A binder for this site has to satisfy two kinds of surface at once. The target offers β-strands whose backbones can pair with a partner strand, and beside them lie two large, greasy tryptophans, Trp48 and Trp95, and a stiff proline pair, Pro97 and Pro98. Charge is scattered around this patch: Arg49, Arg56, Arg96 and Arg172 are positive, while Asp94 and Asp145 are negative. Good side chains must cover the greasy parts without stranding the polar ones.

The target is an Imm50 family immunity protein from Streptomyces. Immunity proteins typically protect bacteria from toxins made by themselves or their kin. The binder is a 75-residue miniprotein. Every structure here is a computed model, and every verdict on binding is a prediction drawn from that modelled interface, not a measurement.

Target sequence: MTRCTGGEQRNDRLGWDEYLANPEQLNACYDHVPELSGVRLRSVNVNWRGPQITLRIDLPRFPDHVSEEWRAEQVDTFQCHITFLAAEDIALTDWRPPATVDIALVPKELRRVRVSVSGPGVDLRFSCSDSLLVGHVSAFKIAPDGADNGRHLFARRIDARLYSELPATHERRFYAE

Starting binder sequence: GPRSVRVRVFDGDEELFSRRLSADEDTRYSLKIKRDDDDRLLVTITPNKGGERKVLIIELDDPDGDYSVEIEFEN

A model of the two together, with the target as the first chain:
Amino acid sequence: MTRCTGGEQRNDRLGWDEYLANPEQLNACYDHVPELSGVRLRSVNVNWRGPQITLRIDLPRFPDHVSEEWRAEQVDTFQCHITFLAAEDIALTDWRPPATVDIALVPKELRRVRVSVSGPGVDLRFSCSDSLLVGHVSAFKIAPDGADNGRHLFARRIDARLYSELPATHERRFYAE
Amino acid sequence: GPRSVRVRVFDGDEELFSRRLSADEDTRYSLKIKRDDDDRLLVTITPNKGGERKVLIIELDDPDGDYSVEIEFEN
């Protein structure tokens, strides 16, 4: 029995966004969610429950579809958290700022994914579940020195009510809409 | 100013530990984070030029704790 017919077949060349369990915020913003090449890595959180890894990153391309509010505020940078579940074999070596990275996901057996986060001075590798979460999607105007400590405008209304400032990467509260 | 990395340890939203590592022009760091069999979190920080290695040992004495280690890249 082959799987060459009728296929909702996963293939080993899926974009990272196809692993998201909750893609709606990104899909609303992009015609095509960008590949994770040239990503500014802001922080890495390793939580031992799960274990889970959360990356806070600036996406490499600003969204195609922005609200009038975002245009009025002259935001130019788009940021999110990506949470990787059931992490194993975690290795982080060779880091230094600034951290501009490529993030690659390679599917493995048993619904696992091998993740490589790499760039000049950053090497983070782990395996995880093939079900990823995105959260805390926001936009801001990047500071001249590259900092993200300015005002963030959040894509989800519940985030905007809860946070007037950048939520910490270790923040893991579930948001329901 | 010189760029830095901050290493922090949390229990939920509570910060248990924070240390900033500033690098000179050519210094990089290797960070290794592991949980050992005795419920300790070992954070090993090694400079690339053979300087002083630092080891942080955090005892995870609450099995229900929500412990995490965070690495922040600062400008």

In the starting model, binder strand 6 (Tyr67 to Phe73) pairs with target residues 42 to 48, while strand 3 (Arg28 to Arg35) runs past Trp95 and Trp48. This is the first working design. Each candidate below edits the working design of the moment.

### Arg3 to His, with Lys32 to Glu

Can a ring replace a long charged chain beside the prolines? Binder Arg3, in a loop near the start of the chain, lies against target Pro97 and Pro98. The candidate makes it His, and also turns Lys32, which has no steady target contact, into Glu.

Predicted binding is about the same, so neither edit is kept. His3 still rests on Pro97 but loses Pro98, and Glu32 touches nothing. Nearby, binder Arg28 gains a salt bridge with target Asp94. The lost and gained contacts may roughly offset each other.

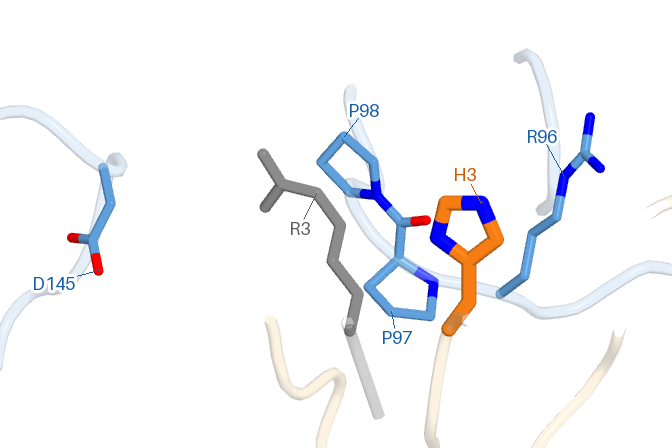
Arg3 to His in the binder near target Arg96, Pro97, Pro98 and Asp145, with the old side chain gray, the new one orange and the target's residues blue. Here and below, any dashes link polar atoms that lie close in one sampled model; the text goes by what most predictions agree on, which may be fewer bonds.

### Arg3 to Lys, Ile33 to Leu, Phe73 to Ala

How much does the big ring at the end of strand 6 matter? Binder Phe73 covers target Leu41, Arg42, Trp95 and Ala99. This candidate trims it to Ala, while Arg3 becomes Lys and Ile33, which sits against Trp48, becomes Leu.

Predicted binding is again about level, and the working design stands. Ala73 keeps its backbone pairing with Arg42 but none of the side-chain cover. Lys3 only grazes Pro97, and Leu33 moves to target Leu92. With three edits at once, a gain from one could be hiding a loss from another.

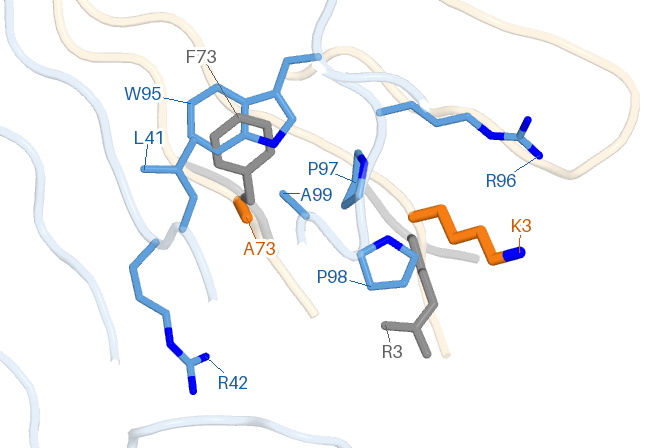
Phe73 to Ala and Arg3 to Lys in the binder, near target Leu41, Arg42, Trp95, Arg96, Pro97, Pro98 and Ala99.

### Asp13 to His, with Glu72 to Asp

Does it help to remove a charge clash? Binder Asp13 sits near target Glu171, negative facing negative. The candidate swaps in His there, and shortens Glu72, which forms a salt bridge with target Arg56, to Asp.

The model sees no real change in predicted binding, and both edits are dropped. His13 makes only slight contact with target Arg173. Asp72 keeps the salt bridge and adds a hydrogen bond to Ser43. The clash may have been too far out at the rim to cost much.

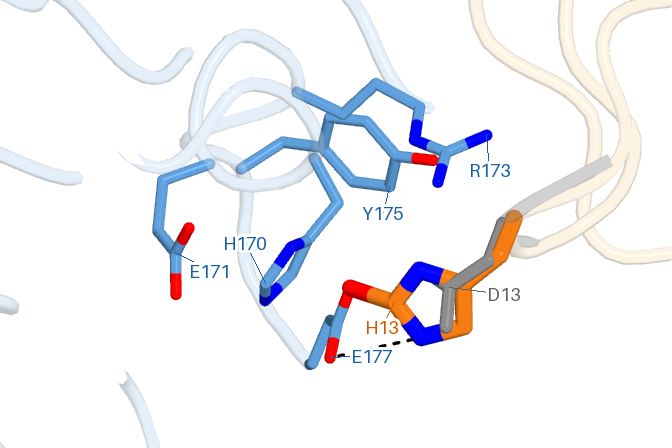
Asp13 to His in the binder, near target His170, Glu171, Arg173, Tyr175 and Glu177.

### Ile33 to Val, Asp64 to Glu, Glu72 to Asp

What do three conservative swaps do together? Ile33 rests on Trp48, Asp64 hydrogen-bonds to Arg49 through its own backbone, and Glu72 pairs with Arg56. They become Val, Glu and Asp.

Predicted binding holds steady, and nothing is carried forward. Val33 still meets Trp48, Glu64 keeps its backbone bond, and Asp72 again holds Arg56 while reaching Ser43. Each edit preserves the character of the residue it replaces, which probably explains the flat result.

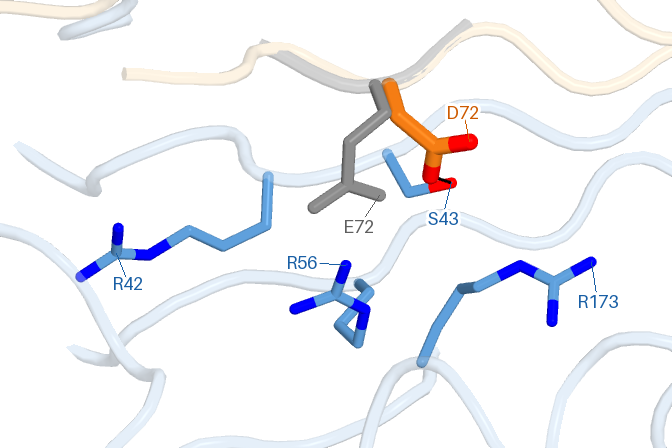
Glu72 to Asp in the binder, near target Arg42, Ser43, Arg56 and Arg173.

### Arg3 to Lys, Ile33 to Leu, Pro47 to Lys

What if the first two edits return with Phe73 left whole? Arg3 touches Pro97 and Pro98, and Ile33 touches Trp48. Here they become Lys and Leu again, joined by Pro47 to Lys at a position with no steady target contact.

Predicted binding is stronger, and all three edits join the working design. Leu33 now lies against both Val46 and Trp48, while Lys3 keeps Pro97. Lys47 still touches nothing. Elsewhere, Asp66 forms a salt bridge with Arg49, though Ser68 and Glu70 lose hydrogen bonds to Asn45. The broader greasy contact at Leu33 may help, but the three edits cannot be separated.

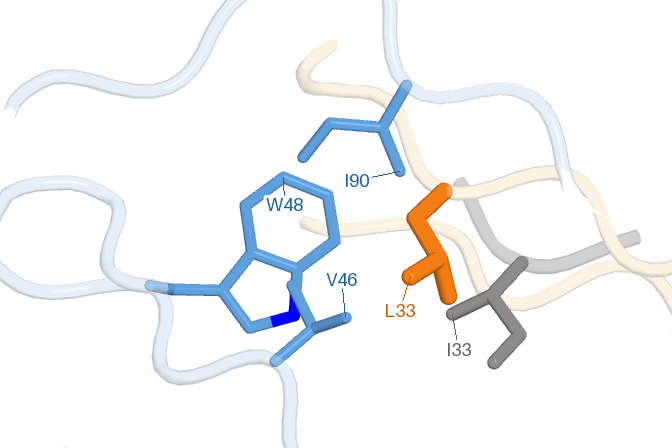
Ile33 to Leu in the binder, near target Val46, Trp48 and Ile90.

### Ser4 to Ala

Does a hydroxyl at the rim earn its place? Binder Ser4 only just meets Pro97, and the candidate removes its polar group by making it Ala.

Predicted binding is essentially unchanged, so Ser4 stays. Ala4 meets Pro97 just as lightly. Other contacts reshuffle: Arg35 takes over from Leu33 against Trp48, and Glu70 trades His170 for Asn45. A side chain with so little contact probably has little to lose.

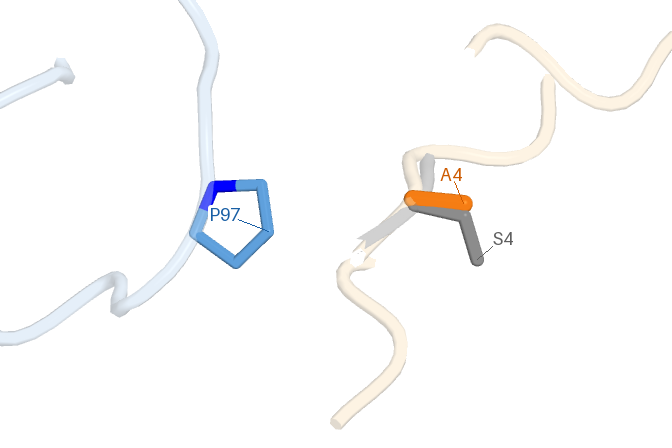
Ser4 to Ala in the binder, near target Pro97.

### Val5 to Ser

Should the residue facing Trp95 be greasy or polar? Binder Val5, on strand 1, sits against Trp95 and Pro97. The candidate makes it Ser, smaller and polar.

The prediction is for stronger binding, and Ser5 is carried forward. It forms a hydrogen bond to Trp95, which valine's side chain cannot do, and that is a plausible reason for the gain. Phe73 also settles against Trp95, and Glu70 regains its hydrogen bond to Asn45, while Phe10 loses touch with His170.

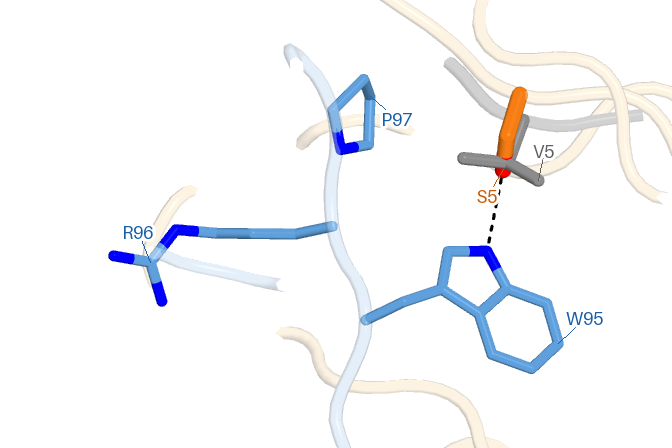
Val5 to Ser in the binder, near target Trp95, Arg96 and Pro97.

### Ser4 to Ala, with Gly65 to Gln

Does Ser4 to Ala behave differently in company? Ser4 still only brushes Pro97, and Gly65, in the loop before strand 6, is just as lightly placed beside Arg49. The second edit gives that glycine a long polar side chain.

Predicted binding is stronger, and both edits are kept. Neither new side chain touches more than the old one did. The gains lie elsewhere: Lys3 pairs backbone to backbone with Pro97, Ser5 now rests on Pro97, and Arg28 hydrogen-bonds to the backbone of Asp94. The direct contacts don't explain how the edits bring this about.

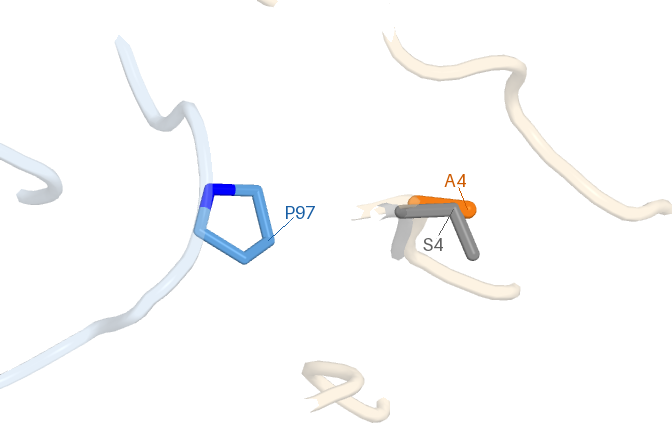
Ser4 to Ala in the binder, near target Pro97.

### Asn48 to Thr, Val55 to Ser, Gln65 to Gly

Is Gln65 worth keeping? This candidate returns it to Gly, and changes Asn48 to Thr and Val55 to Ser, two positions with no steady target contact.

Predicted binding is weaker, and the working design keeps its residues. Gly65 grazes Arg49 much as Gln65 did, but the three contacts that arrived with the previous candidate, from Lys3, Ser5 and Arg28, all vanish. That would fit a useful Gln65, though either of the other edits could share the blame.

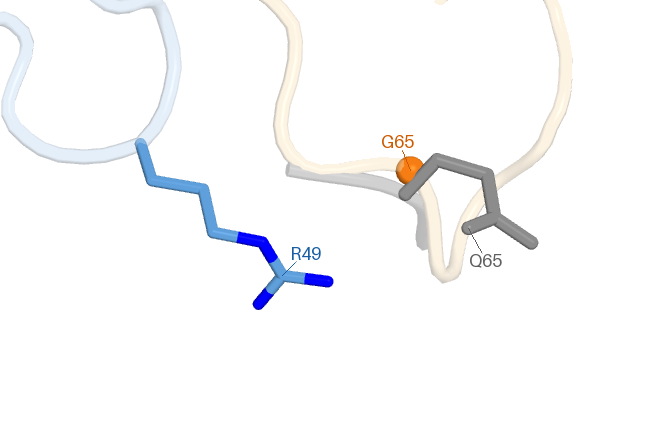
Gln65 to Gly in the binder, near target Arg49.

### Tyr29 to Leu, Asn48 to Thr, Phe73 to Ala

Can the interface spare both of its large rings? Tyr29, on strand 3, lies on Trp95 and pairs through its backbone with Asp94 and Trp95. Phe73 now covers Leu41, Ser43, Val44, Trp95, Pro97 and Ala99. They become Leu and Ala, while Asn48, which is away from the target, becomes Thr.

Predicted binding is much weaker, and no edit is kept. Leu29 still meets Trp95, but Ala73 retains only Pro97 and its backbone pairing with Arg42. Losing that much greasy cover is a likely cost, though this candidate can't say which edit matters most.

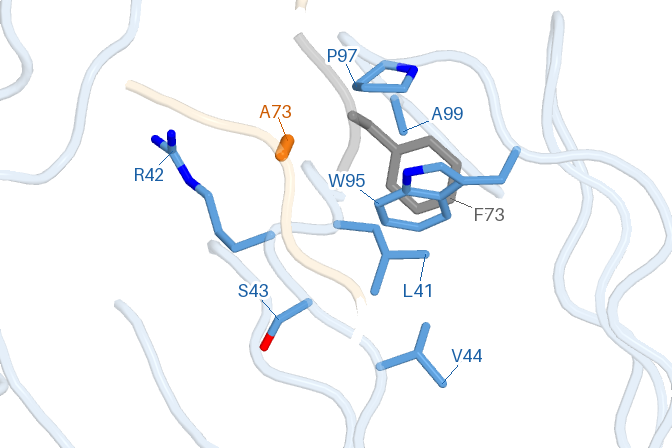
Phe73 to Ala in the binder, near target Leu41, Arg42, Ser43, Val44, Trp95, Pro97 and Ala99.

### Leu56 to Thr

Can a residue that never meets the target affect binding? Leu56, on strand 5, has no steady target contact. The candidate makes it the smaller, more polar Thr.

Predicted binding is weaker, and Leu56 stays. Thr56 touches nothing either, yet Lys3 loses its pairing with Pro97, and Arg28 loses its hydrogen bonds to the backbones of Asp94 and Pro120. Perhaps the greasy leucine helps to support the binder's own fold, but the contacts alone can't show it.

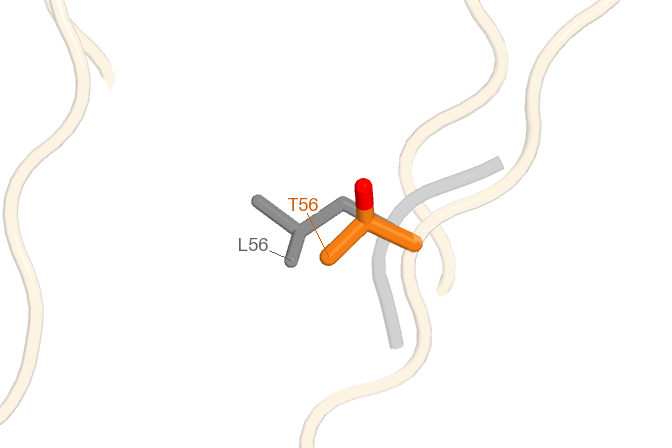
Leu56 to Thr in the binder, with no target residue close enough to be drawn.

### Arg35 to Leu, Ile57 to Val, Ile58 to Val

Would a greasy residue suit Trp48 better than an arginine? Arg35 makes only slight contact with it. The candidate offers Leu, and trims Ile57 and Ile58, neither of which meets the target, to Val.

Predicted binding is much weaker, so all three edits are dropped. Leu35 does gain contact with Trp48, but Lys3 and Ser5 lose theirs with Pro97. The local gain does not explain the result, and the edits can't be told apart.

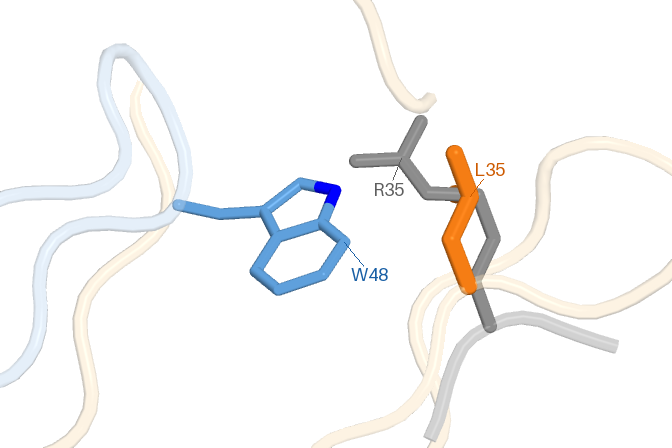
Arg35 to Leu in the binder, near target Trp48.

### Tyr29 to Leu

What does Tyr29 contribute when it is changed alone? It still covers Trp95 and pairs with Asp94 and Trp95 through its backbone. Leu keeps the greasiness but drops the aromatic ring and its hydroxyl.

Predicted binding is much weaker, and Tyr29 stays. Leu29 still rests on Trp95, but its backbone pairing is gone and the whole binder sits differently in the model. An aliphatic chain seems a poor stand-in for an aromatic one beside this tryptophan.

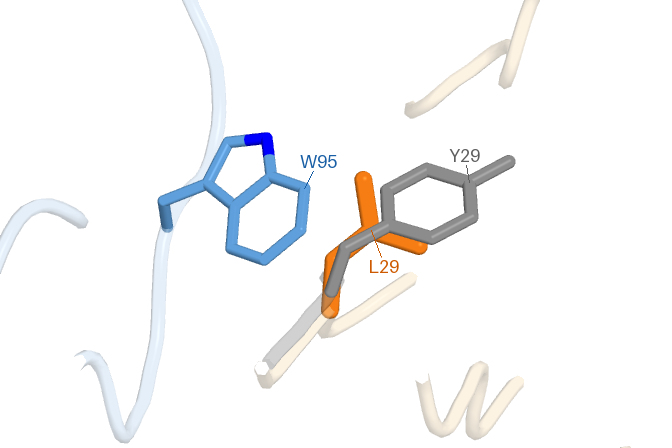
Tyr29 to Leu in the binder, near target Trp95.

### Phe73 to Ala

And Phe73 on its own? Its ring spans Leu41, Ser43, Val44, Trp95, Pro97 and Ala99, and the candidate cuts it back to a single methyl group.

Predicted binding is weaker, though the drop is smaller than for Tyr29 to Leu, and Phe73 is retained. Ala73 holds on to Pro97 and the backbone pairing with Arg42 and loses the rest. Lys3 picks up Pro98 and the backbone of Asp145, apparently not enough to make up for the missing greasy surface.

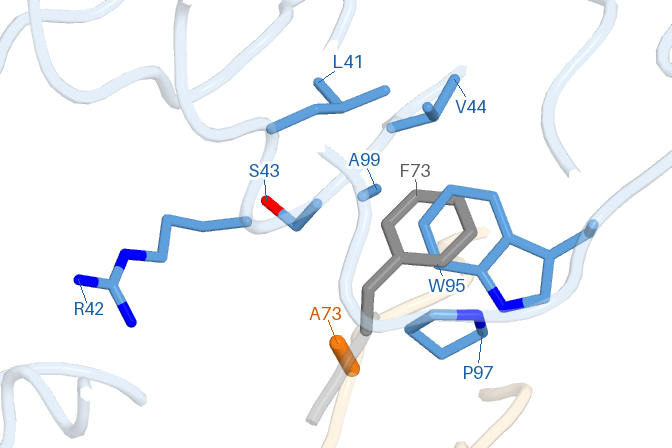
Phe73 to Ala in the binder, near target Leu41, Arg42, Ser43, Val44, Trp95, Pro97 and Ala99.

### Arg28 to His

Is Arg28 a liability, with target Arg96 so close? Its side chain also hydrogen-bonds to the backbones of Asp94 and Pro120. His would ease the like-charge contact with a smaller side chain.

Predicted binding is weaker, and Arg28 remains. His28 makes a hydrogen bond to Asp94 but no longer reaches Pro120. Ser30 also loses its bond to the backbone of Asp94. The arginine's longer reach probably outweighs its awkward neighbour.

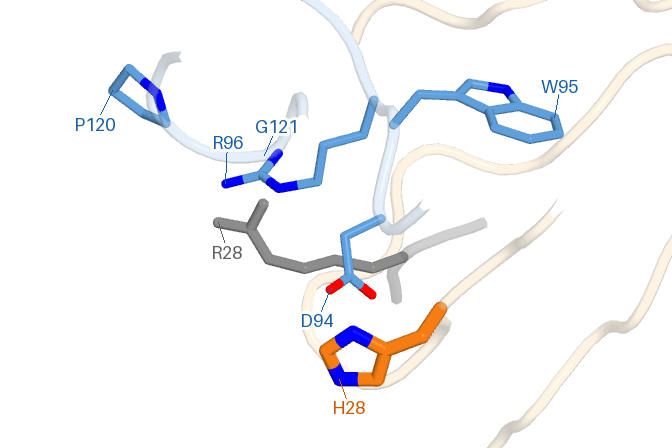
Arg28 to His in the binder, near target Asp94, Trp95, Arg96, Pro120 and Gly121.

### Leu33 to Val, Leu42 to Met, Glu70 to Thr

How much trimming can the middle of the interface take? Leu33 lies against Val46 and Trp48, Leu42 skims Trp48, and Glu70 meets Ser43 and hydrogen-bonds to Asn45. They become Val, Met and Thr.

Predicted binding is much weaker, and none of the edits survives. Thr70 keeps the bond to Asn45, but Met42 loses Trp48, and Val33 ends up beside Ile90 as the binder settles into a different placement. Less greasy cover over Trp48 may contribute, though the edits came together.

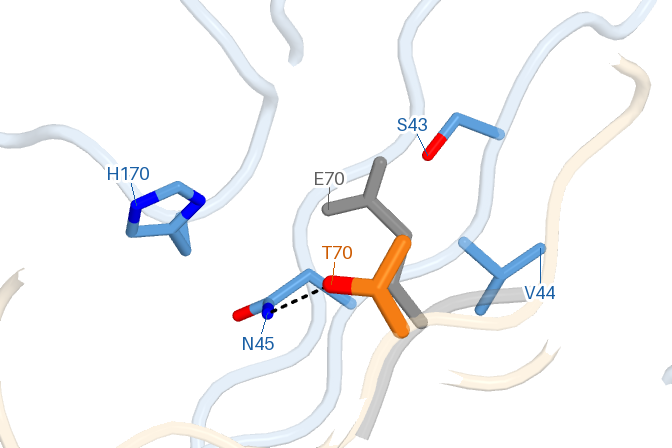
Glu70 to Thr in the binder, near target Ser43, Val44, Asn45 and His170.

### Tyr29 to Met, Ser30 to Asn, Val43 to Tyr

Could a long, flexible side chain replace Tyr29? Met takes its place over Trp95. Alongside it, Ser30, which touches Thr93 and hydrogen-bonds to the backbone of Asp94, becomes Asn, and Val43, which rests on Trp48, becomes Tyr.

Predicted binding is much weaker, and the working design is unchanged. Met29 keeps both the backbone pairing and contact with Trp95, Asn30 loses its hydrogen bond, and Tyr43 moves from Trp48 to Val46. The missing aromatic ring at position 29 is again a reasonable suspect, but not the only one.

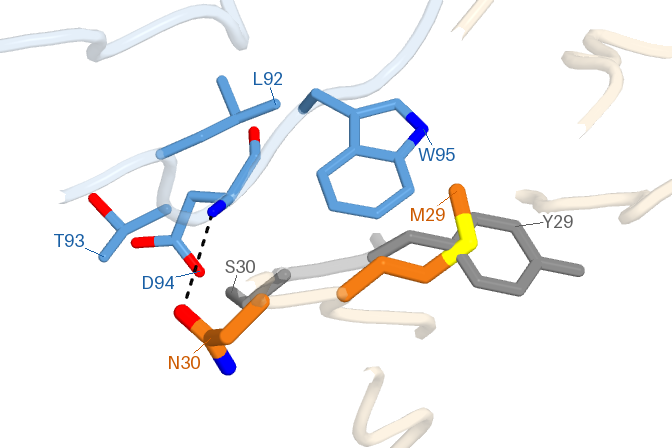
Tyr29 to Met and Ser30 to Asn in the binder, near target Leu92, Thr93, Asp94 and Trp95.

### What this target wants from a binder

The best design overall is the working design set by Ser4 to Ala with Gly65 to Gln. It differs from the start by those two edits plus Arg3 to Lys, Val5 to Ser, Ile33 to Leu and Pro47 to Lys. Its predicted binding is much stronger than the starting design's.

Final binder sequence: GPKASRVRVFDGDEELFSRRLSADEDTRYSLKLKRDDDDRLLVTITKNKGGERKVLIIELDDPDQDYSVEIEFEN

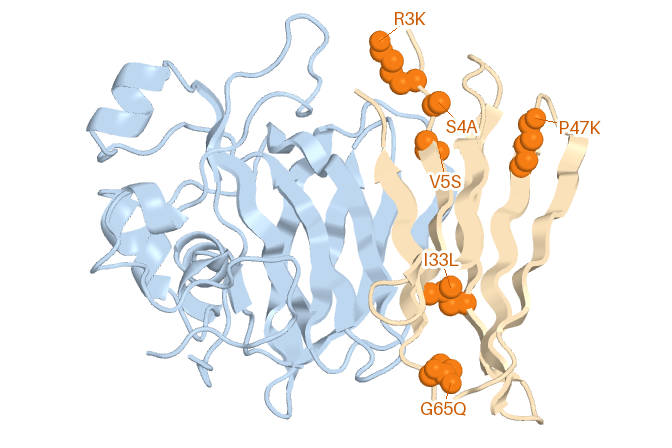
The whole final complex, with the target pale blue, the binder pale orange and the side chains that differ from the start shown as orange spheres.

The predictions favor an aromatic residue at 29, over Trp95. Tyr works there, while Leu alone costs a great deal, and Met does no better in company. They also favor a large greasy ring at 73, spanning Leu41 to Ala99. Ala there is weaker on its own, although an early candidate carrying it alongside other edits came out level.

Position 5 suits a small polar residue: Ser beats Val in a clean comparison. Position 28 favors Arg, whose side chain reaches the backbones of Asp94 and Pro120 despite the nearby Arg96. At 33, a greasy residue facing Trp48 seems right. Leu arrived with a gain, but always with partners, so its own share is unknown. At 72, an acid opposite Arg56 is enough, since Glu and Asp fare alike. Gln65 looks helpful, but it was never tested alone.

The things to avoid are trimming the rings that cover Trp95, giving up Arg28's reach to ease one like-charge contact, and treating residues away from the target as free to change. Leu56 touches nothing on the target, yet the model favors keeping it greasy.